A proline, set beside a histidine in the loop between a helix and a strand, is the landmark of this site on a putative bacterial pterin-4-alpha-carbinolamine dehydratase. The binder was a nanobody, numbered here sequentially along its chain rather than by an antibody scheme. All structures and binding effects below are model predictions, not experimental findings.

Target sequence: MSQLLTDGEIDAALAELPHWHRAGRSLVRTIEAPTFPDAIALVDRVAVVAEEANHHPDIDIRWRKVTFALSTHSAGGITESDPALARRIDEEARHSGP

Starting nanobody: QVQLQESGGGLVQTGGSLRLSCKASGRTLSRADVAWSRQAPGKQREFVASIERSEGDTYYSGSVKGRFTVSRDNAKETVYLQMNDLKPEDSAVYYCAAAYDVATGGYFYDEIYWGRGTQVTVSS

Computed backbone of the complex, before any changes:
Amino acid sequence: MSQLLTDGEIDAALAELPHWHRAGRSLVRTIEAPTFPDAIALVDRVAVVAEEANHHPDIDIRWRKVTFALSTHSAGGITESDPALARRIDEEARHSGP
Amino acid sequence: QVQLQESGGGLVQTGGSLRLSCKASGRTLSRADVAWSRQAPGKQREFVASIERSEGDTYYSGSVKGRFTVSRDNAKETVYLQMNDLKPEDSAVYYCAAAYDVATGGYFYDEIYWGRGTQVTVSS
Repeated sequence: MSQLLTDGEIDAALAELPHWHRAGRSLVRTIEAPTFPDAIALVDRVAVVAEEANHHPDIDIRWRKVTFALSTHSAGGITESDPALARRIDEEARHSGP
Repeated sequence: QVQLQESGGGLVQTGGSLRLSCKASGRTLSRADVAWSRQAPGKQREFVASIERSEGDTYYSGSVKGRFTVSRDNAKETVYLQMNDLKPEDSAVYYCAAAYDVATGGYFYDEIYWGRGTQVTVSS
């Protein structure tokens, strides 16, 4: 499915994703991990779920802060794949621990 | 345990203004991303506005941009939604949510708390 979501559909999705916001054609969340290795471990876990979904975030890592930006580049904006991946990323953030 | 309380709703005429407040007990709001959403009868809940933790950036839905302003007062542990130029389509129950990322000893928790909502009714 590569169909762009309407602004209303995006706002409905964001109502359930309070960590995320819209920035242009992307959904964005920044997660601050306790340590740099924890940040990298989060990225590794997200990489697995992204590959399984065949949908991949843009990732920016600055020390302990990881910013995920989700967009469907082939569609030029936000599709249903983007909030779906956002939910998966939120699950991985909750599963952080030793 | 965090409990959220919205206040400031009520009945207002088209073109009028209201200010909603979101307060937390048990934990500081300065460490939470706070988002306002609303739900009208028979509609899906929709994002309205948000403010990142501390004195972070603000974001708005297209339907409210330019009319609504989200802000926070960390000294009072309160987040506000100033609603100006209100229209009948803004009538809804407004909810705040506080979303925390808490790192504790190598762990972090993704906890989201919701308020009970406050009714805003805009008459023509």

In the starting model, the nanobody's CDR loops surrounded that proline, Pro18, and its neighbour His19, while its framework lay along the target helix from Asp11 to Glu16. Each variant was built on, and compared with, the best design so far, called the reference.

Introducing Ile112→Val in CDR3 was predicted to leave binding essentially intact. Isoleucine had rested against the target's Pro18, and valine, one carbon smaller but still branched and nonpolar, did the same. The extra carbon apparently added little, and the starting design remained the reference.

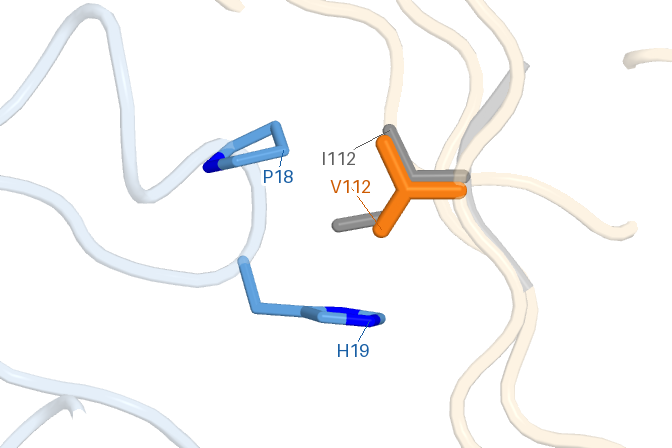
Ile112→Val beside target Pro18 and His19, with the old side chain in gray, the new one in orange and target residues in blue. Dashes in these pictures mark polar contacts in a single prediction; the description keeps to bonds found in a majority of the models.

Following Ala99→Asp, also in CDR3, the nanobody was expected to bind far more weakly. Alanine had fitted against the target's Pro18 and His19, whereas the variant could not be placed on the target with confidence. A larger, charged group probably had neither room nor enough access to water there. Alanine stayed.

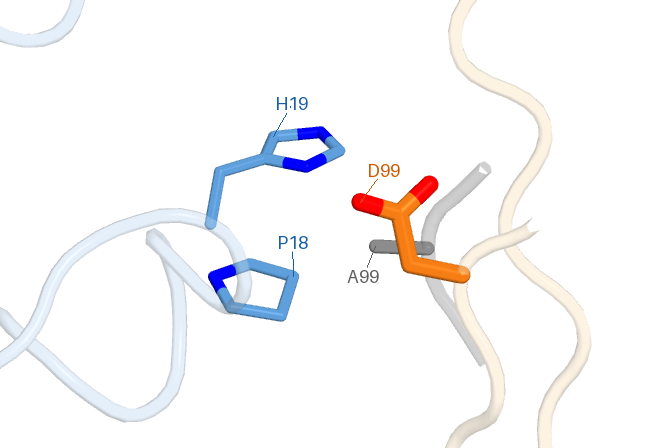
Ala99→Asp with target Pro18 and His19.

Modelled binding under Asp110→Tyr was severely impaired. This CDR3 aspartate had hydrogen-bonded to the target's His19 and formed salt bridges with Arg29 and Arg94, though it also lay near the like-charged Asp90. No dependable complex emerged with tyrosine, whose bulky, neutral ring was presumably a poor substitute between the arginines. The change was dropped.

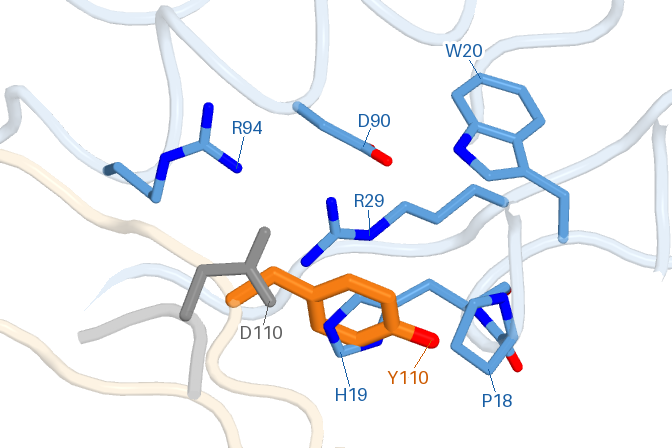
Asp110→Tyr, overlaid on the reference pose, among target His19, Arg29, Asp90 and Arg94.

Judged against the reference, Tyr59→Thr in CDR2 conferred greatly diminished predicted binding. Tyrosine had both leaned on the target's His21 and hydrogen-bonded to it, while the threonine variant found no convincing position. Threonine also carries a hydroxyl, but on a short side chain that likely could not span the gap. Tyr59 was retained.

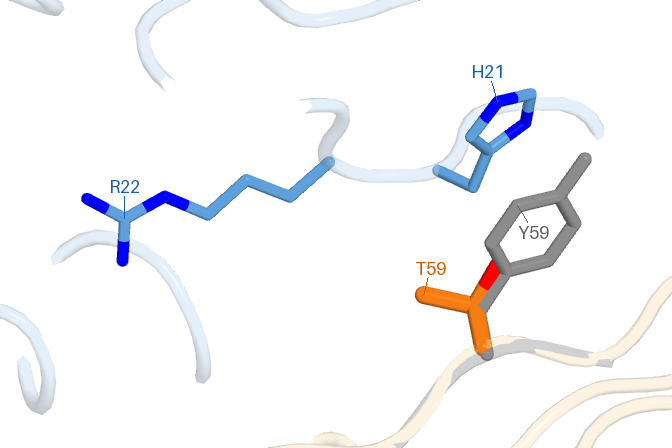
Tyr59→Thr, overlaid on the reference pose, near target His21 and Arg22.

Introducing Tyr59→Gly, Asp101→Ser and Asp110→Ala together lowered computed binding sharply. They removed the ring that met the target's His21, the CDR3 carboxylate at 101 that paired with Arg29, and the one at 110 that engaged His19, Arg29 and Arg94. The resulting complex was too uncertain to interpret, and the loss could not be assigned to any one change. None was kept.

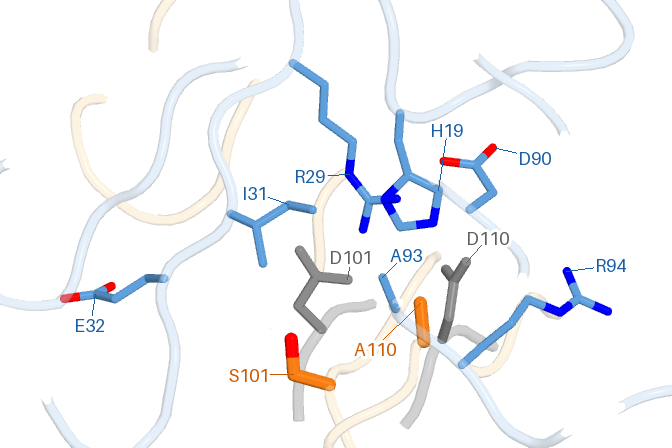
Asp110→Ala and Asp101→Ser near target His19, Arg29 and Arg94.

Following Ala99→Gln, the nanobody was predicted to bind much more weakly. Alanine's close fit to the target's Pro18 and His19 gave way to a model with no reliable binding position. Glutamine is neutral, so charge alone could not explain both results at 99. Extra size or polarity was the likelier common cause, and the reference stood.

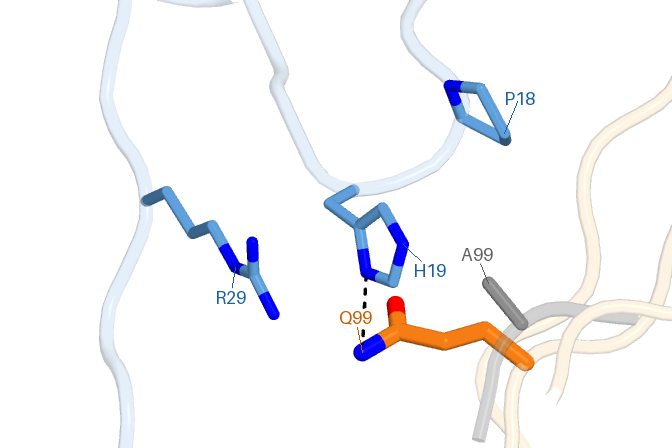
Ala99→Gln beside target Pro18, His19 and Arg29.

Under the combination of Ala35→Ile, Arg53→Pro and Asp101→Ala, predicted binding was impaired. In CDR1, isoleucine met the target's Pro18 as alanine had. In CDR2, proline gave up the arginine's faint contact with His19. Ala101 only grazed His19 and Arg29, forfeiting the salt bridge to the latter, and the binder's Asp110 no longer nestled against Arg94. The missing charge pair was a plausible cause, but the changes were not separated, and all were discarded.

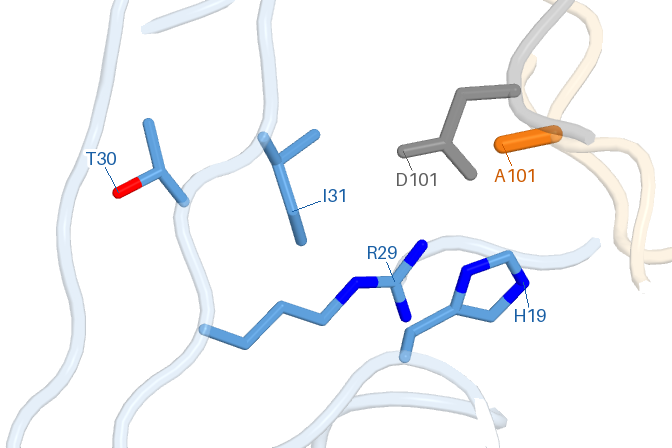
Asp101→Ala near target His19 and Arg29.

Compared with the reference, Asp110→Val conferred far poorer modelled binding. Valine is close to aspartate in size but can neither hydrogen-bond to the target's His19 nor pair with its arginines, and the variant yielded no trustworthy complex. Taken with the tyrosine result, this suggested that the carboxylate itself mattered. Asp110 remained.

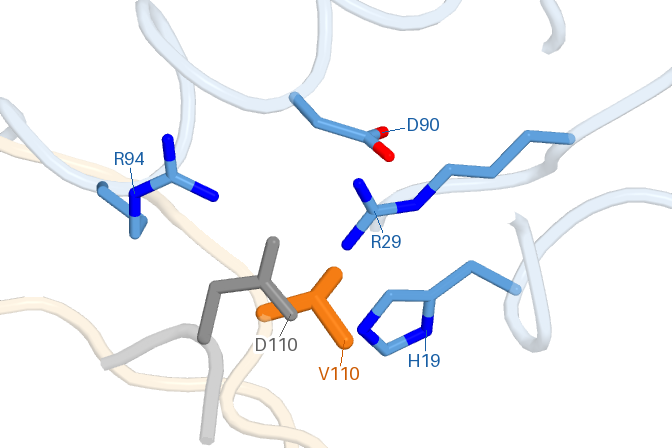
Asp110→Val, overlaid on the reference pose, among target His19, Arg29, Asp90 and Arg94.

Introducing Tyr100→Trp in CDR3 was predicted to lower binding. Both rings merely brushed the target's His19, and the binder's Phe108 even gained a backbone hydrogen bond to target Ser96. These contacts did not explain the decline. Tyrosine was kept.

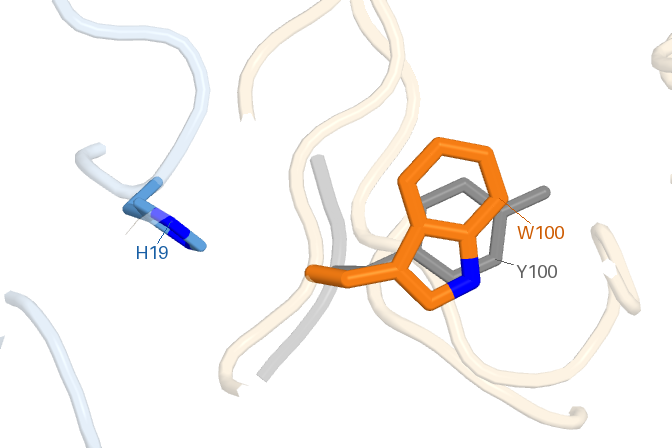
Tyr100→Trp next to target His19.

Following Ala35→Phe, the nanobody was expected to bind a great deal more weakly. Alanine's methyl group had sat directly against the target's Pro18, and with phenylalanine the complex could not be modelled confidently. Aromatic rings often pair well with proline, but this one probably lacked the space, which isoleucine had still managed to find. The reference was unchanged.

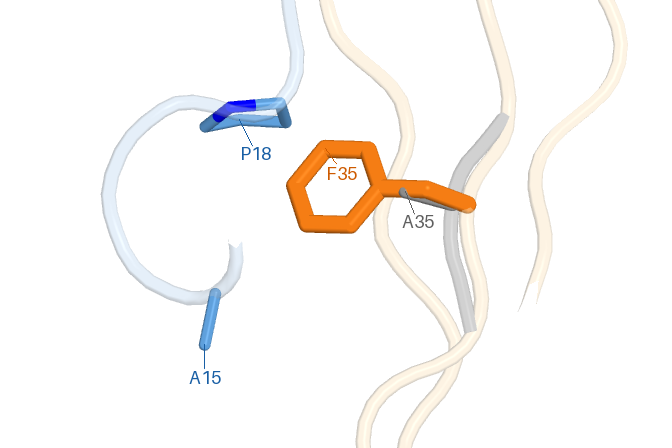
Ala35→Phe, overlaid on the reference pose, with target Ala15 and Pro18.

Computed binding under Tyr59→Leu was heavily impaired. Leucine offered nonpolar bulk but neither the flat ring nor the hydroxyl that tyrosine had presented to the target's His21, and no credible arrangement was found. Since threonine had also fared badly, the position seemed to need more of tyrosine's reach and shape than either supplied. Leucine was set aside.

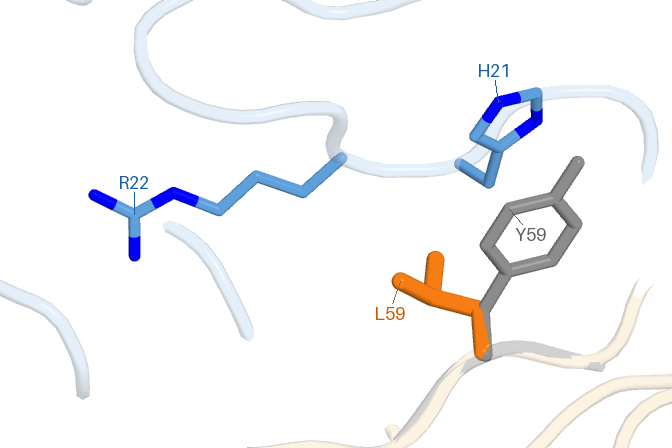
Tyr59→Leu, overlaid on the reference pose, near target His21 and Arg22.

Judged against the reference, Ala103→Val in CDR3 conferred improved predicted binding. Both side chains lay against the target's Pro34, so no new partner appeared. Valine's added methyl groups may simply have covered more of that nonpolar ring. This variant became the reference.

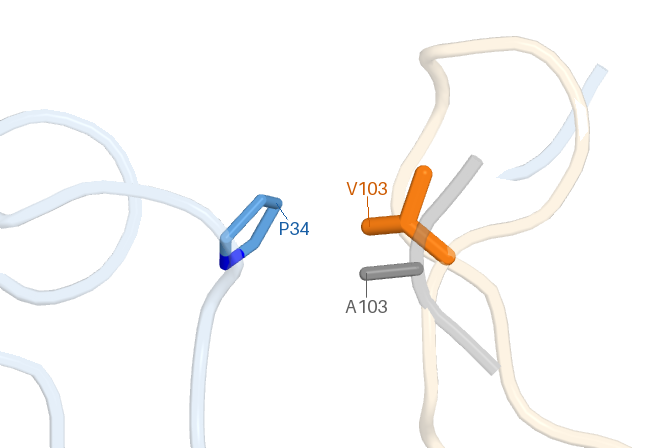
Ala103→Val beside target Pro34.

Introducing Asp33→Leu in CDR1 raised modelled binding. Aspartate had only skimmed the target's Pro18 and His19, whereas leucine settled against Pro18. Trading a charge with no salt bridge to the target for a nonpolar side chain plausibly suited the proline's surroundings. The new reference carried both Leu33 and Val103.

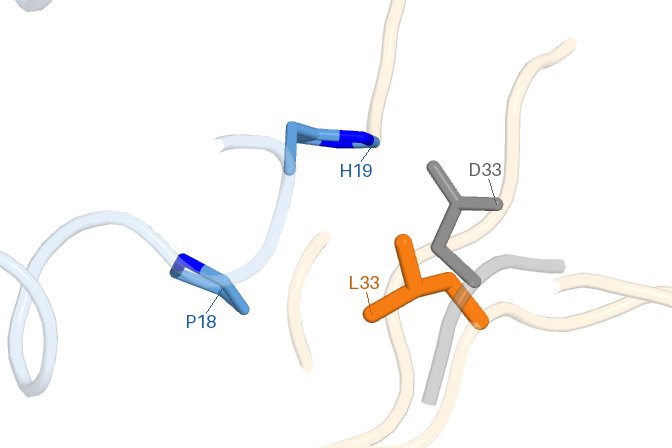
Asp33→Leu with target Pro18 and His19.

Following Tyr107→Ser in CDR3, the nanobody was predicted to bind about as strongly as before. Tyr107 had touched the target's Pro98 at the start but had no consistent partner in the current reference. Serine hydrogen-bonded to the backbone of target Ser96 without clear benefit, perhaps because such a bond only replaced one with water. The ring seemed dispensable, but the reference kept it.

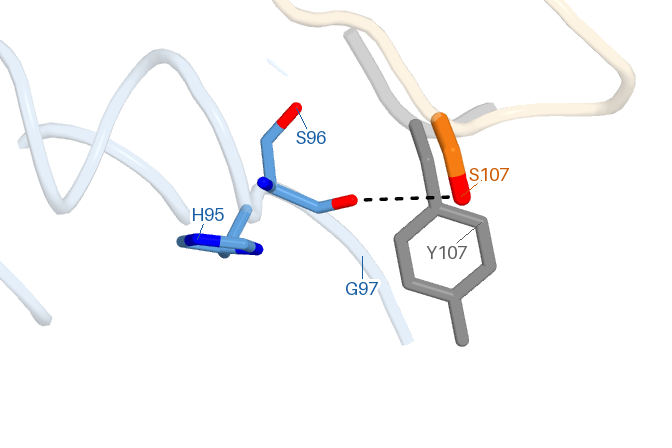
Tyr107→Ser near target His95, Ser96 and Gly97.

Predicted binding under Ile112→Asn was impaired. Isoleucine by now rested on both Pro18 and His19 of the target, and asparagine exchanged that packing for a hydrogen bond to His19. Elsewhere, the binder's Ala35 lost contact with Pro18, its Tyr109 lost contact with Arg94, and its Glu46 came near the like-charged target Asp11. Given that valine had been tolerated, nonpolar contact appeared to be what this position supplied. Isoleucine stayed.

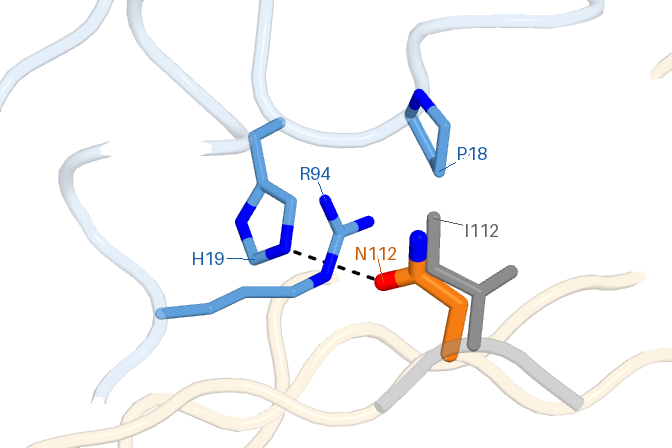
Ile112→Asn with target Pro18, His19 and Arg94.

Set against the reference, Leu33→Asn, Arg53→Trp and Tyr107→Gly together conferred improved computed binding. The new residues themselves did little at the interface. Asn33 gave up leucine's packing and just grazed the target's Pro18 and His19, Trp53 brushed Glu32 where arginine had brushed His19, and Gly107 lightly touched Pro98.

The gains appeared elsewhere. The binder's Glu52 formed a hydrogen bond to target His21, Tyr59 recovered its own bond to that histidine, which had lapsed in the reference, and Ala97 came to rest on Pro18. The nanobody may have seated itself a little differently, though no single change could be credited. All three were carried forward.

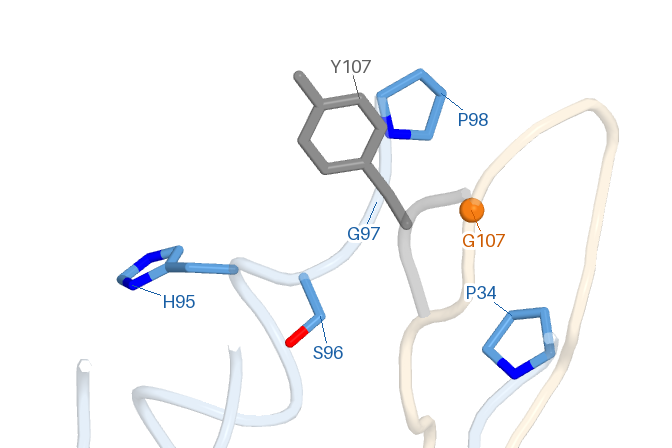
Tyr107→Gly near target Pro34, Ser96 and Pro98.

That variant was the best overall, with a confidently modelled interface and predicted binding far better than the start's. It differed from the starting nanobody by Asp33→Asn, Arg53→Trp, Ala103→Val and Tyr107→Gly.

Final nanobody: QVQLQESGGGLVQTGGSLRLSCKASGRTLSRANVAWSRQAPGKQREFVASIEWSEGDTYYSGSVKGRFTVSRDNAKETVYLQMNDLKPEDSAVYYCAAAYDVVTGGGFYDEIYWGRGTQVTVSS

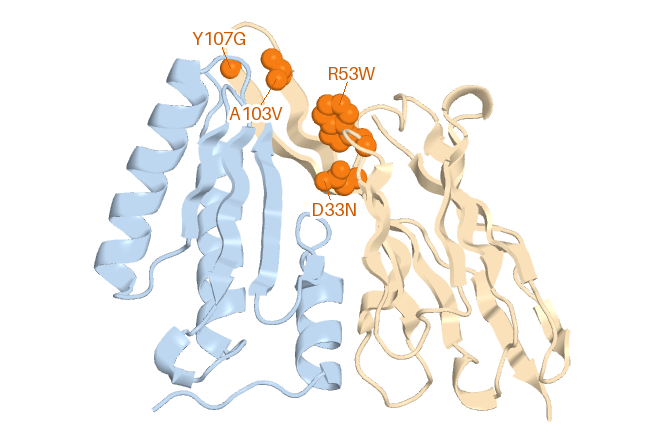
The whole final complex, with the target in pale blue, the nanobody in pale orange and the side chains that differ from the start as orange spheres.

Above all, the predictions favored a close, nonpolar fit around the target's Pro18 and His19. In the final model, the binder's Ala35, Ala97, Ala99, Ile112 and Trp114 all met the proline. Positions 35 and 99 did best as alanine, and 112 as isoleucine or valine. At 33, leucine outperformed aspartate and the best design held asparagine, hinting that a neutral side chain was preferable.

The favored polar contacts were specific. Binder Asp110 supplied a carboxylate for the target's His19 and Arg29 while lying against Arg94, and Tyr59, joined by Glu52, engaged His21. Asp101 also paired with Arg29, though it was never changed alone. The framework residues from Gln44 to Phe47 held the target's Asp11 to Glu16 helix, including a salt bridge from binder Arg45 to Glu16, but went untested.

There was more freedom toward the edge. Valine was favored over alanine at 103, although its contact with target Pro34 did not persist in the final model, and small residues were tolerated at 107. The predictions argued against an aromatic ring at 35, larger polar residues at 99, tryptophan at 100, replacing Tyr59 or Asp110, and giving up the nonpolar packing at 112 for a hydrogen bond.